# Reading a minibinder's interface with a pyrophosphokinase

The surface this binder covers combines a helix, an adjoining strand and nearby loops, with greasy patches set among charged side chains. It belongs to 2-amino-4-hydroxy-6-hydroxymethyldihydropteridine pyrophosphokinase from Bacteroidales, and the 81-residue minibinder meets it with a four-stranded sheet. All structures and binding effects described here are computed, not measured.

Target sequence: MAIVYLSLGSNLGDRHSLLSAALEMLQTRVGRLLTLSRFYETEPWGFESPHPFLNAVVALRSELKPQDILHITQAIERELGRTQKSNGGVYHDRPIDIDILLHSVYPKVQSPELELPHPQMWQRDFVRMPLSDVAPWLHPEAPTPNL

Starting binder: MSLKEIENYLKAKNGKNAMVRVTDGDITLQIQGSKDSEKGPIYYIAFLTSEKAFGLKLTTSLKKGMKIYKSLREKAKELSQ

Here is the predicted structure of the unmutated complex.
């Protein structure tokens, strides 16, 4: 039984309803929700948009392997989002983004489509702040969980 | 915290990322406020249990949010017997 940490973000559509729907789908398809962060509104950076991001982190209890979780999160993203693909290689507004941050049974994953611990989880405040609501004992100098 | 204390806390924060989380046994009940730049304060009530019962309710009304929270707290007492 693993503890899995996921980051959720939305900056297009009804962000609050989309995050809520994503959380319900995650509990049904990935595993039981253990802890949910506050919802943080952050300004977009790196591109022009009047659409601020809404971000949260969730902890789940799951029996699934990281690759199985990734396939499910990608399916949820598609089901909740109908945005066009990248146009010009720049950042795009997304109805929902779901990133896997950590997996307690498979703490290190290195593949073309998935890296755990998530390489940007400590560099981005919109991940660090909600993560501290869920797992305040985690920080950049600590080893990955399950030691 | 009493229901009155929770309401006063959320009201004083006026959607500035306030959260109250209470765990009793396998049940966690959480109420929080978030400020949306377009919609103003939004209140979330989350109900989490070990039996995969999950609910997330949203409202722009603190009074409605407290009603939902109170109702879920009573449900939590029934489940934790």
């Amino acid at each position: 039984m693993a503890i899995v940490y996921l980051s959720l973000g939305s900056n297009l559509g009804d962000r609050h309803s989309l995050l809520s729907a994503a959380l319900e789908m995650l509990q049904t398809r990935v595993g039981r929700l253990l802890t949910l962060s506050r919802f943080y509104e952050t300004e977009p950076w790196g591109f022009e948009s009047p659409h601020p991001f809404l971000n949260a982190v969730v902890a789940l209890r799951s029996e699934l392997k990281p690759q199985d979780i990734l396939h499910i999160t990608q399916a949820i993203e598609r089901e909740l989002g109908r945005t066009q693909k990248s146009n010009g290689g720049v950042y795009h507004d997304r109805p929902i983004d779901i990133d896997i941050l950590l997996h307690s049974v498979y703490p290190k994953v290195q593949s073309p489509e998935l890296e755990l611990p998530h390489p940007q989880m400590w560099q981005r405040d919109f991940v660090r702040m909600p993560l501290s609501d869920v797992a305040p004992w985690l920080h950049p100098e600590a080893p990955t969980p399950n030691l | 915290m009493s229901l009155k204390e929770i309401e006063n806390y959320l009201k004083a924060k006026n959607g500035k990322n306030a959260m109250v989380r209470v765990t009793d046994g396998d049940i966690t009940l959480q109420i929080q406020g978030s400020k949306d730049s377009e919609k103003g304060p939004i209140y979330y009530i989350a109900f989490l249990t070990s039996e995969k019962a999950f609910g997330l309710k949203l409202t722009t009304s603190l009074k409605k949010g407290m009603k939902i929270y109170k109702s879920l707290r009573e449900k939590a007492k029934e489940l934790s017997q």

Each trial changes the best design so far and is compared with it.

## Across the binder's sheet

Trial 1. Binder Thr23 has no steady contact, while Leu48 rests on target Leu33 and Leu34. Is the T23R, L48F variant worth pursuing for binding?

Result: Not for binding; the prediction is about the same, and neither change is kept. Arg23 hydrogen-bonds to target Thr35 and Phe48 meets target Leu33 and Leu36, but binder Ser50 loses its backbone bond to target Arg32. Gains and losses may cancel.

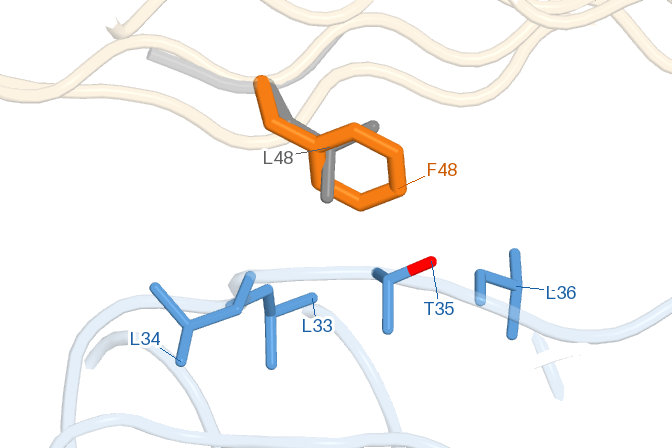
L48F beside target Leu33 to Leu36, with the old side chain gray, the new one orange and target residues blue. Dashes in these pictures mark polar contacts in a single prediction; some don't hold up in repeat predictions, and the text doesn't count them.

Trial 2. Binder Met19 lies against target Arg38, and Lys35 grazes target Glu41. What effect do M19W and K35Y have on binding?

Result: Favourable: predicted binding improves, and both are kept. Trp19 spreads over target Ser37, Arg38 and Asp133, while Tyr35 makes only glancing contacts. The broad indole ring plausibly buries more surface, though this trial cannot divide the credit.

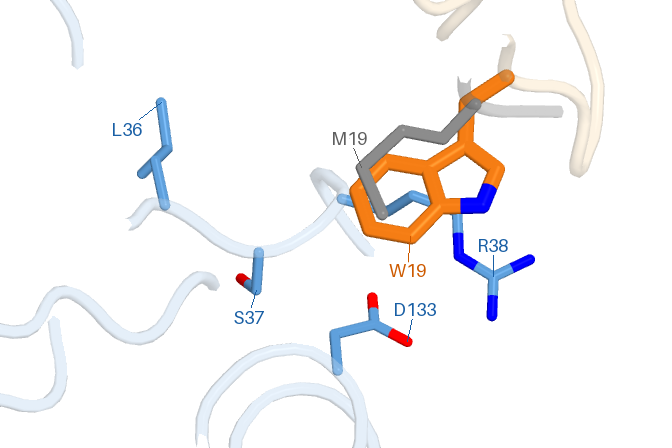
M19W with target Ser37, Arg38 and Asp133.

Trial 3. Binder Ser37, in a loop, just brushes target Arg15. In which direction, if any, does S37R move binding?

Result: Upward: modelled binding improves, and Arg37 is carried forward. It forms a salt bridge with target Glu41 and leans on target Pro52. Its reach and positive charge apparently outweigh the loss of binder Asp36's salt bridge to target Arg15.

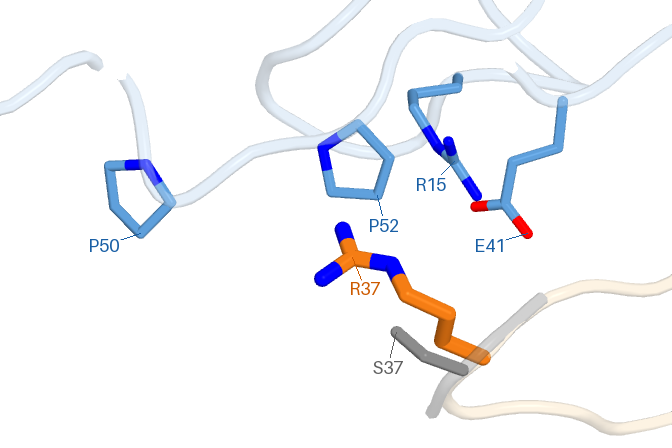
S37R with target Arg15, Glu41 and Pro52.

## The third and fourth strands and their linking loop

Trial 4. Binder Leu58, on the fourth strand, sits against target His16. Is L58Q worth pursuing?

Result: No, it is predicted to bind far worse, so leucine stays. Gln58 hydrogen-bonds to target Ser17 but gives up the histidine. An exposed hydrogen bond, competing with water, probably cannot repay the lost nonpolar contact.

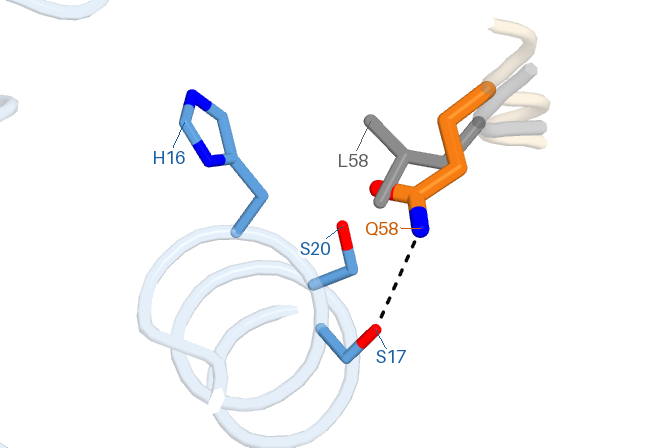
L58Q with target His16, Ser17 and Ser20.

Trial 5. Binder Glu51, in the linking loop, scarcely reaches target Arg32. How does E51M affect binding?

Result: Unfavourable: computed binding suffers greatly, and the change is dropped. Met51 finds no steady partner, and binder Tyr44 trades target Ser20 and Leu23 for His16. Lost long-range attraction to the arginine may contribute, but so slight a contact hardly explains the fall.

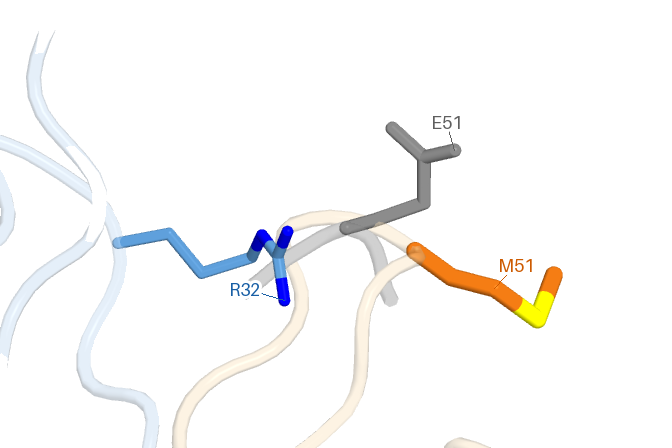
E51M near target Arg32.

Trial 6. Binder Leu48 now rests on target Thr35. Which way, if any, does L48F alone shift binding?

Result: Downward: predicted binding deteriorates, and Leu48 remains. The ring touches target Leu33 through Leu36, yet binder Tyr44 again leaves target Ser20 and Leu23. Extra bulk may unsettle neighbouring contacts in this design, although the same change alongside T23R made no net difference to the starting one.

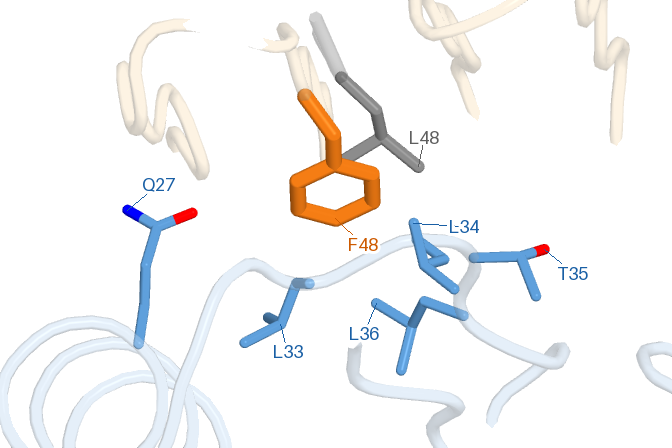
L48F with target Gln27 and Leu33 to Leu36.

## Around the first two strands

Trial 7. Binder Tyr35 only skims target Arg15 and His16. Is Y35G worth pursuing for binding?

Result: No, the model has it binding far worse, and tyrosine stays. Gly35 barely reaches target Glu41, and neighbouring binder Ser34 loses target His16 and Phe39. Glycine favours strands poorly, so it may loosen the backbone that positions this serine.

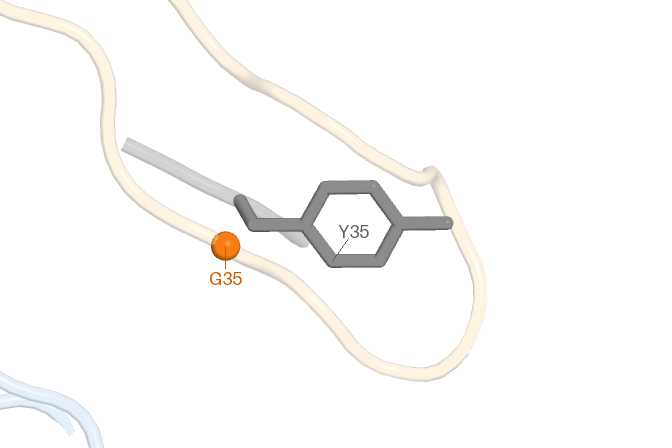
Y35G, with no target residue close enough to be drawn.

Trial 8. Binder Arg21 hydrogen-bonds to target Thr35 and the backbone of Asp133, while binder Leu48 also contacts Thr35. What is the effect of R21D with L48G?

Result: Unfavourable: expected binding suffers, and neither is kept. Asp21 hardly reaches the threonine, Gly48 has no steady contact, and the binder shifts on the target. Shortening both side chains probably removes support along the target strand, but their shares are unknown.

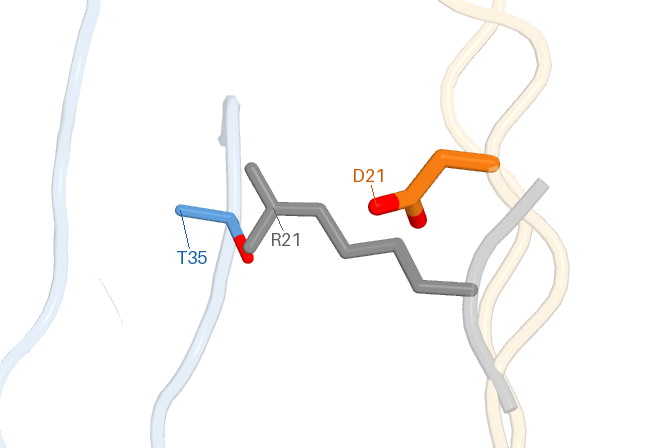
R21D near target Thr35, with the old binder laid onto the new pose.

Trial 9. Neither Thr23 nor Gly33 of the binder touches the target steadily. In which direction, if any, do T23R and G33S move binding?

Result: Upward: predicted binding improves greatly, and both are carried forward. Arg23 merely brushes target Leu34 and Thr35, Ser33 has no steady contact, and binder Leu56 gains target Leu33. These contacts do not explain so large a gain. Replacing glycine might steady the strand, but neither change is tested alone.

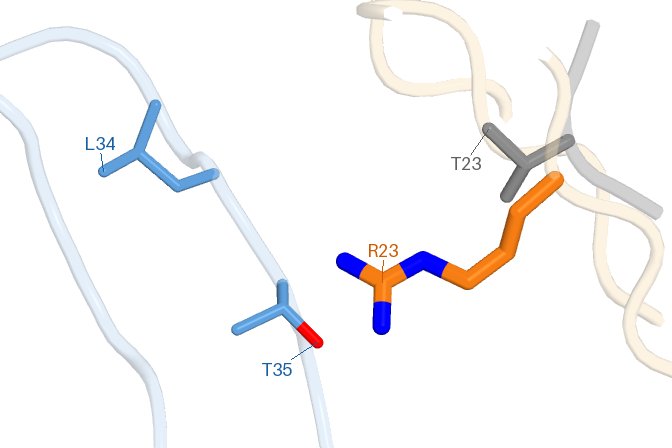
T23R with target Leu34 and Thr35.

Trial 10. Binder Ser34 hydrogen-bonds to target His16, and Glu51 lies just within reach of target Arg32. Is the S34A, E51Y variant worth pursuing?

Result: No, its computed binding is far worse, and it is discarded. Neither new residue holds a steady contact. Alanine lacks the hydroxyl that bonded to the histidine, but replacing Glu51 was already costly, so either change could be responsible.

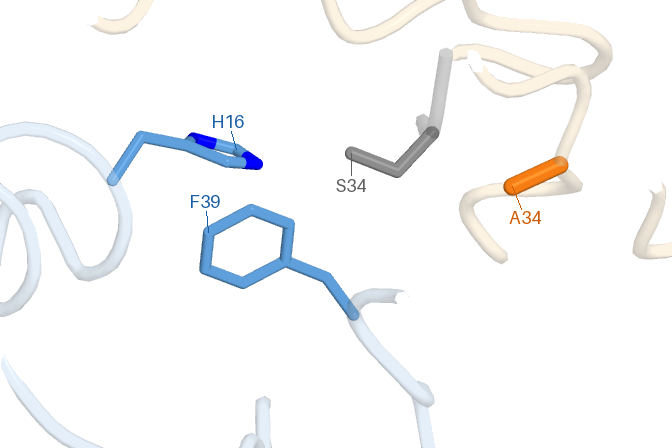
S34A with target His16 and Phe39.

Trial 11. Binder Arg37 pairs with target Glu41 and touches Pro52, close to the like charge of target Arg15; binder Glu51 grazes target Arg32. How do R37F and E51M affect binding?

Result: Unfavourable: modelled binding suffers greatly, and both are dropped. Phe37 keeps the proline contact but cannot form the salt bridge, and Met51 has no steady partner. Losing the charge pair probably hurts, though E51M alone caused a large fall earlier.

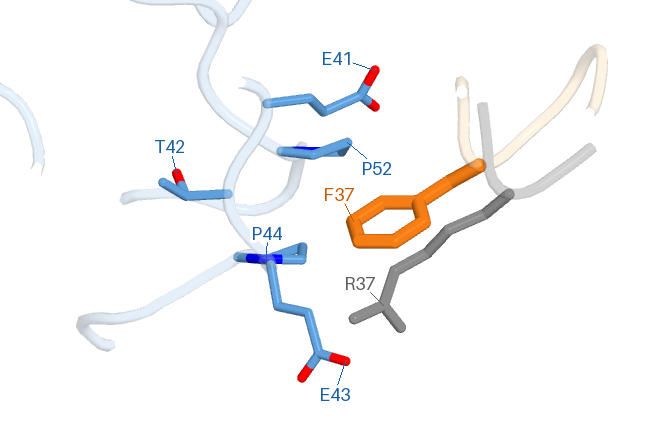
R37F with target Glu41 to Pro44 and Pro52, the old binder laid onto the new pose.

Trial 12. Binder Ser34 still bonds to target His16. Which way, if any, does S34T shift binding?

Result: Downward: predicted binding deteriorates sharply, so serine stays. Thr34 turns from the histidine to target Phe39, touching it and bonding to its backbone. Both replacements at this position lose the histidine bond, suggesting that the hydroxyl's exact placement matters.

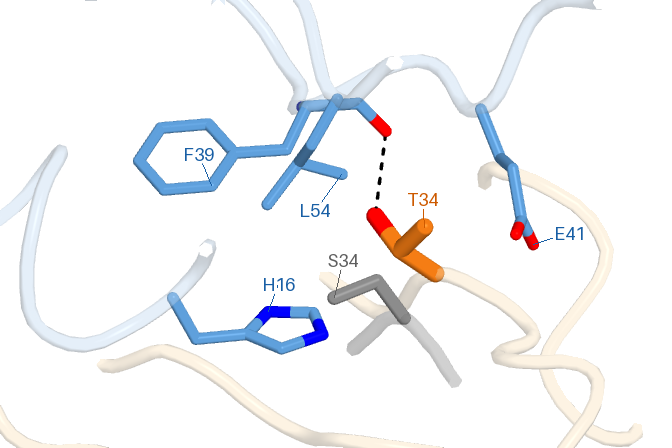
S34T with target His16, Phe39 and Glu41.

Trial 13. Binder Trp19 covers target Ser37, Arg38 and Asp133. Is the reversion W19M worth pursuing?

Result: No, it is expected to bind worse, and tryptophan stays. Met19 reaches only the arginine, and binder Gln32 loses its bond to the backbone of target Phe39. This isolates a contribution from Trp19, most likely its wider coverage.

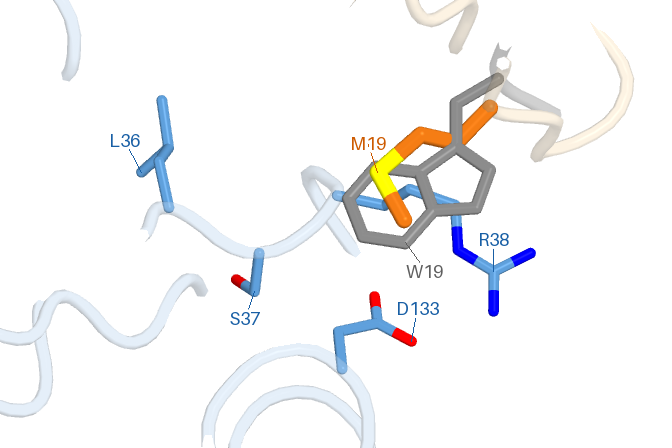
W19M with target Ser37, Arg38 and Asp133.

## Alanine sites in the sheet and loop

Trial 14. Binder Ala46, on the third strand, lightly touches target Leu36. What effect does A46E have on binding?

Result: Unfavourable: computed binding suffers greatly, and alanine stays. Glu46 presses on the leucine, while binder Tyr44 leaves target Ser20 and Leu23 for His16. The larger side chain may crowd this spot, and burying a charge beside leucine probably adds to the cost.

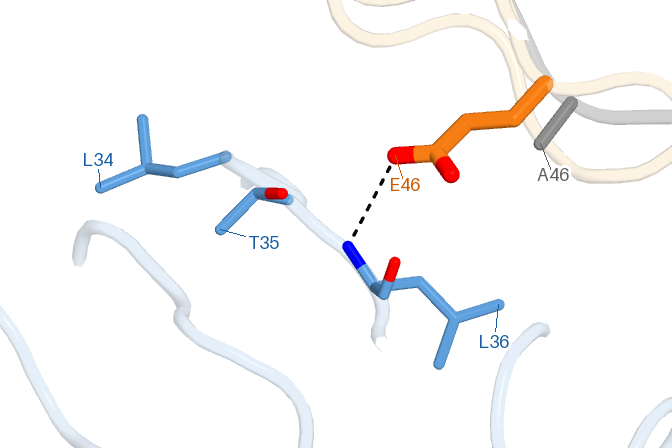
A46E with target Leu34, Thr35 and Leu36.

Trial 15. Binder Ala46 brushes target Leu36, and Leu56 rests on target Glu24 and Leu33. In which direction, if any, do A46V and L56M move binding?

Result: Downward: predicted binding deteriorates, and neither is kept. Val46 packs against target Leu36, while Met56 swings to target His16, Ser20 and Phe39. Crowding at position 46 would fit both substitutions there, but the methionine's move could equally be responsible.

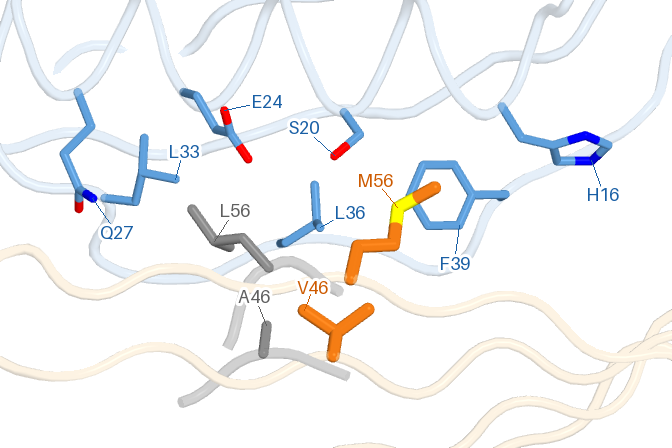
A46V and L56M with target His16, Ser20, Glu24, Leu33, Leu36 and Phe39.

Trial 16. Binder Ala18, on the first strand, grazes target Arg38. Is A18L worth pursuing for binding?

Result: No, it is modelled to bind far worse, and is dropped. Leu18 makes no steady contact, binder Asn17 trades packing on target Arg38 for a backbone bond, and binder Gln32 loses its bond to target Ser37. The bulk may disturb the binder's own structure.

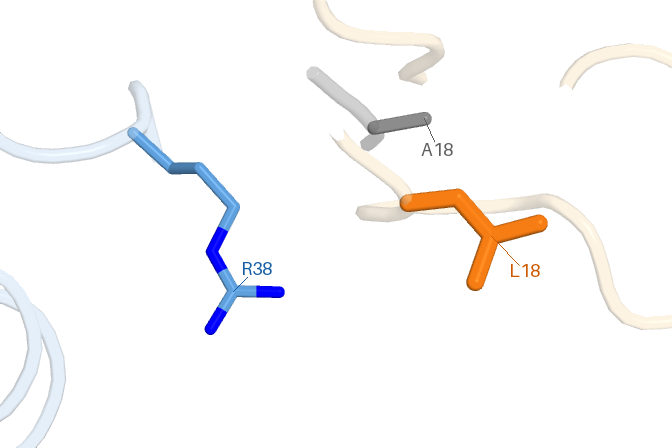
A18L near target Arg38.

Trial 17. Binder Ser50 and Ala53 use their backbones to hydrogen-bond to target Arg32 and Gln27 respectively, and Ala53 also touches target Leu33. How do S50E and A53Q affect binding?

Result: Unfavourable: expected binding suffers greatly, and both are discarded. Glu50 keeps the backbone bond and adds a salt bridge to target Arg61, but Gln53 loses both contacts. The new charge pair evidently cannot rescue the variant, perhaps because the loop no longer sits snugly.

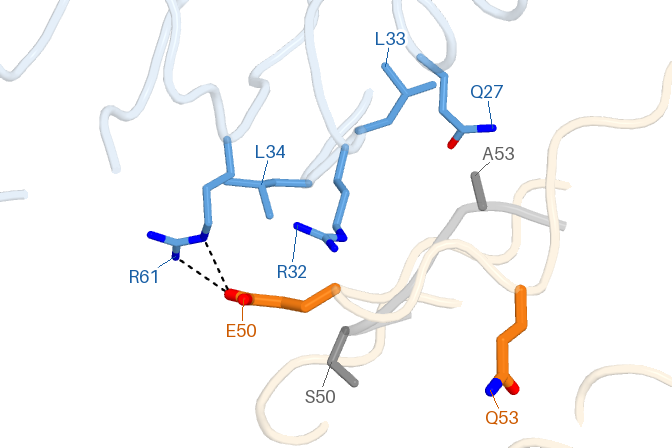
S50E and A53Q with target Gln27, Arg32, Leu33 and Arg61.

Trial 18. Binder Ala53 contacts target Gln27 and Leu33, and Leu56 lies on target Glu24 and Leu33. Which way, if any, do A53E and L56M shift binding?

Result: Downward: predicted binding deteriorates sharply, and neither is kept. Glu53 has no steady contact, Met56 moves to target Leu23, and binder Ser50 loses its bond to target Arg32. Both longer residues at position 53 detach, hinting at limited room, though neither is tested alone.

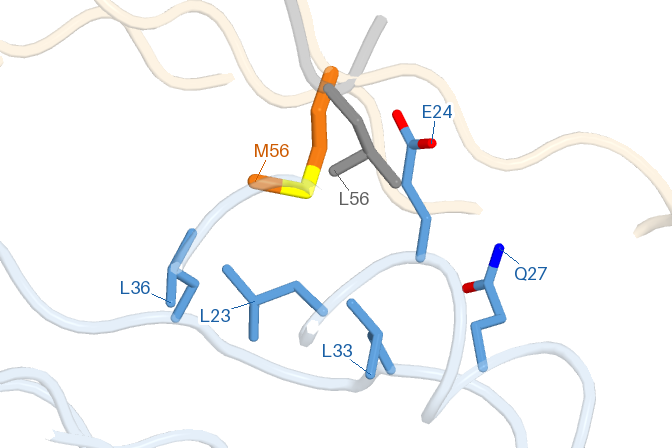
L56M with target Leu23, Glu24 and Leu33.

Trial 19. Binder Ala18 still only skims target Arg38. Is A18F worth pursuing?

Result: No, computed binding is far worse, and alanine stays. Phe18 also barely reaches the arginine, while binder Gln32 loses its bond to target Phe39 and binder Tyr44 leaves target Ser20. As with leucine, the harm seems indirect, consistent with a position that needs a small side chain.

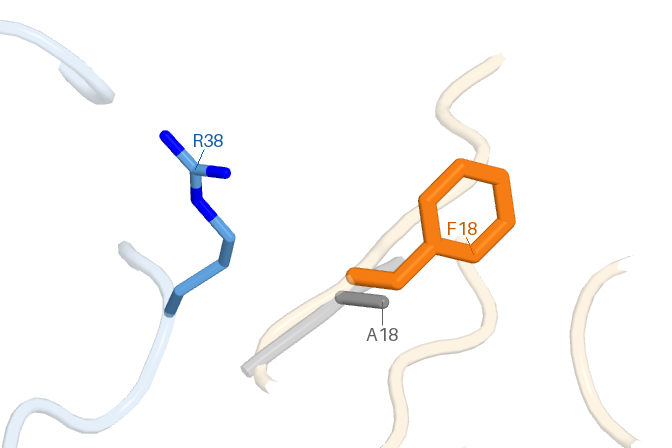
A18F near target Arg38.

## The whole interface

The best design comes from trial 9 and carries M19W, T23R, G33S, K35Y and S37R. Its interface is modelled with confidence, and it is predicted to bind far better than the start.

Final binder: MSLKEIENYLKAKNGKNAWVRVRDGDITLQIQSSYDREKGPIYYIAFLTSEKAFGLKLTTSLKKGMKIYKSLREKAKELSQ

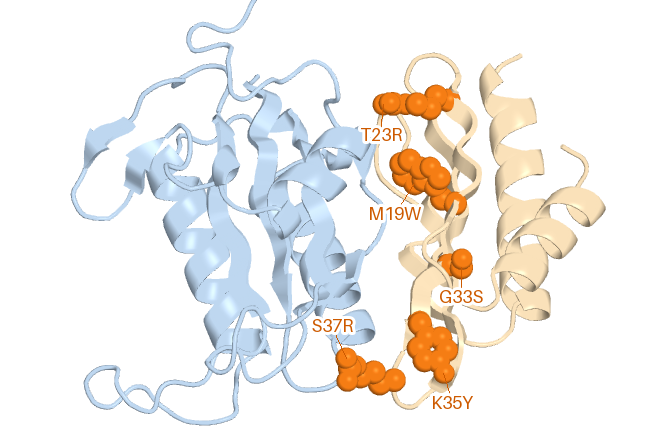
The final complex, with the target pale blue, the binder pale orange and side chains that differ from the start as orange spheres.

The predictions favor a broad aromatic at binder position 19, over target Arg38, and a long positive side chain at 37, facing target Glu41. Target His16 is best served by a serine hydroxyl from binder position 34 and nonpolar leucine at 58. Binder Arg21, Gln30 and Gln32 supply hydrogen bonds to the target's backbone, while binder Tyr44, Leu48 and Leu56 cover the helix and adjoining strand. Several variants with weaker predicted binding pull that tyrosine off target Ser20 and Leu23.

The models also favor keeping binder Tyr35, Glu51 and the Arg23 and Ser33 pair, despite their sparse contacts. They disfavor glycine at binder position 35, bulk at 18 and 46 and probably 53, and new contacts that displace established ones.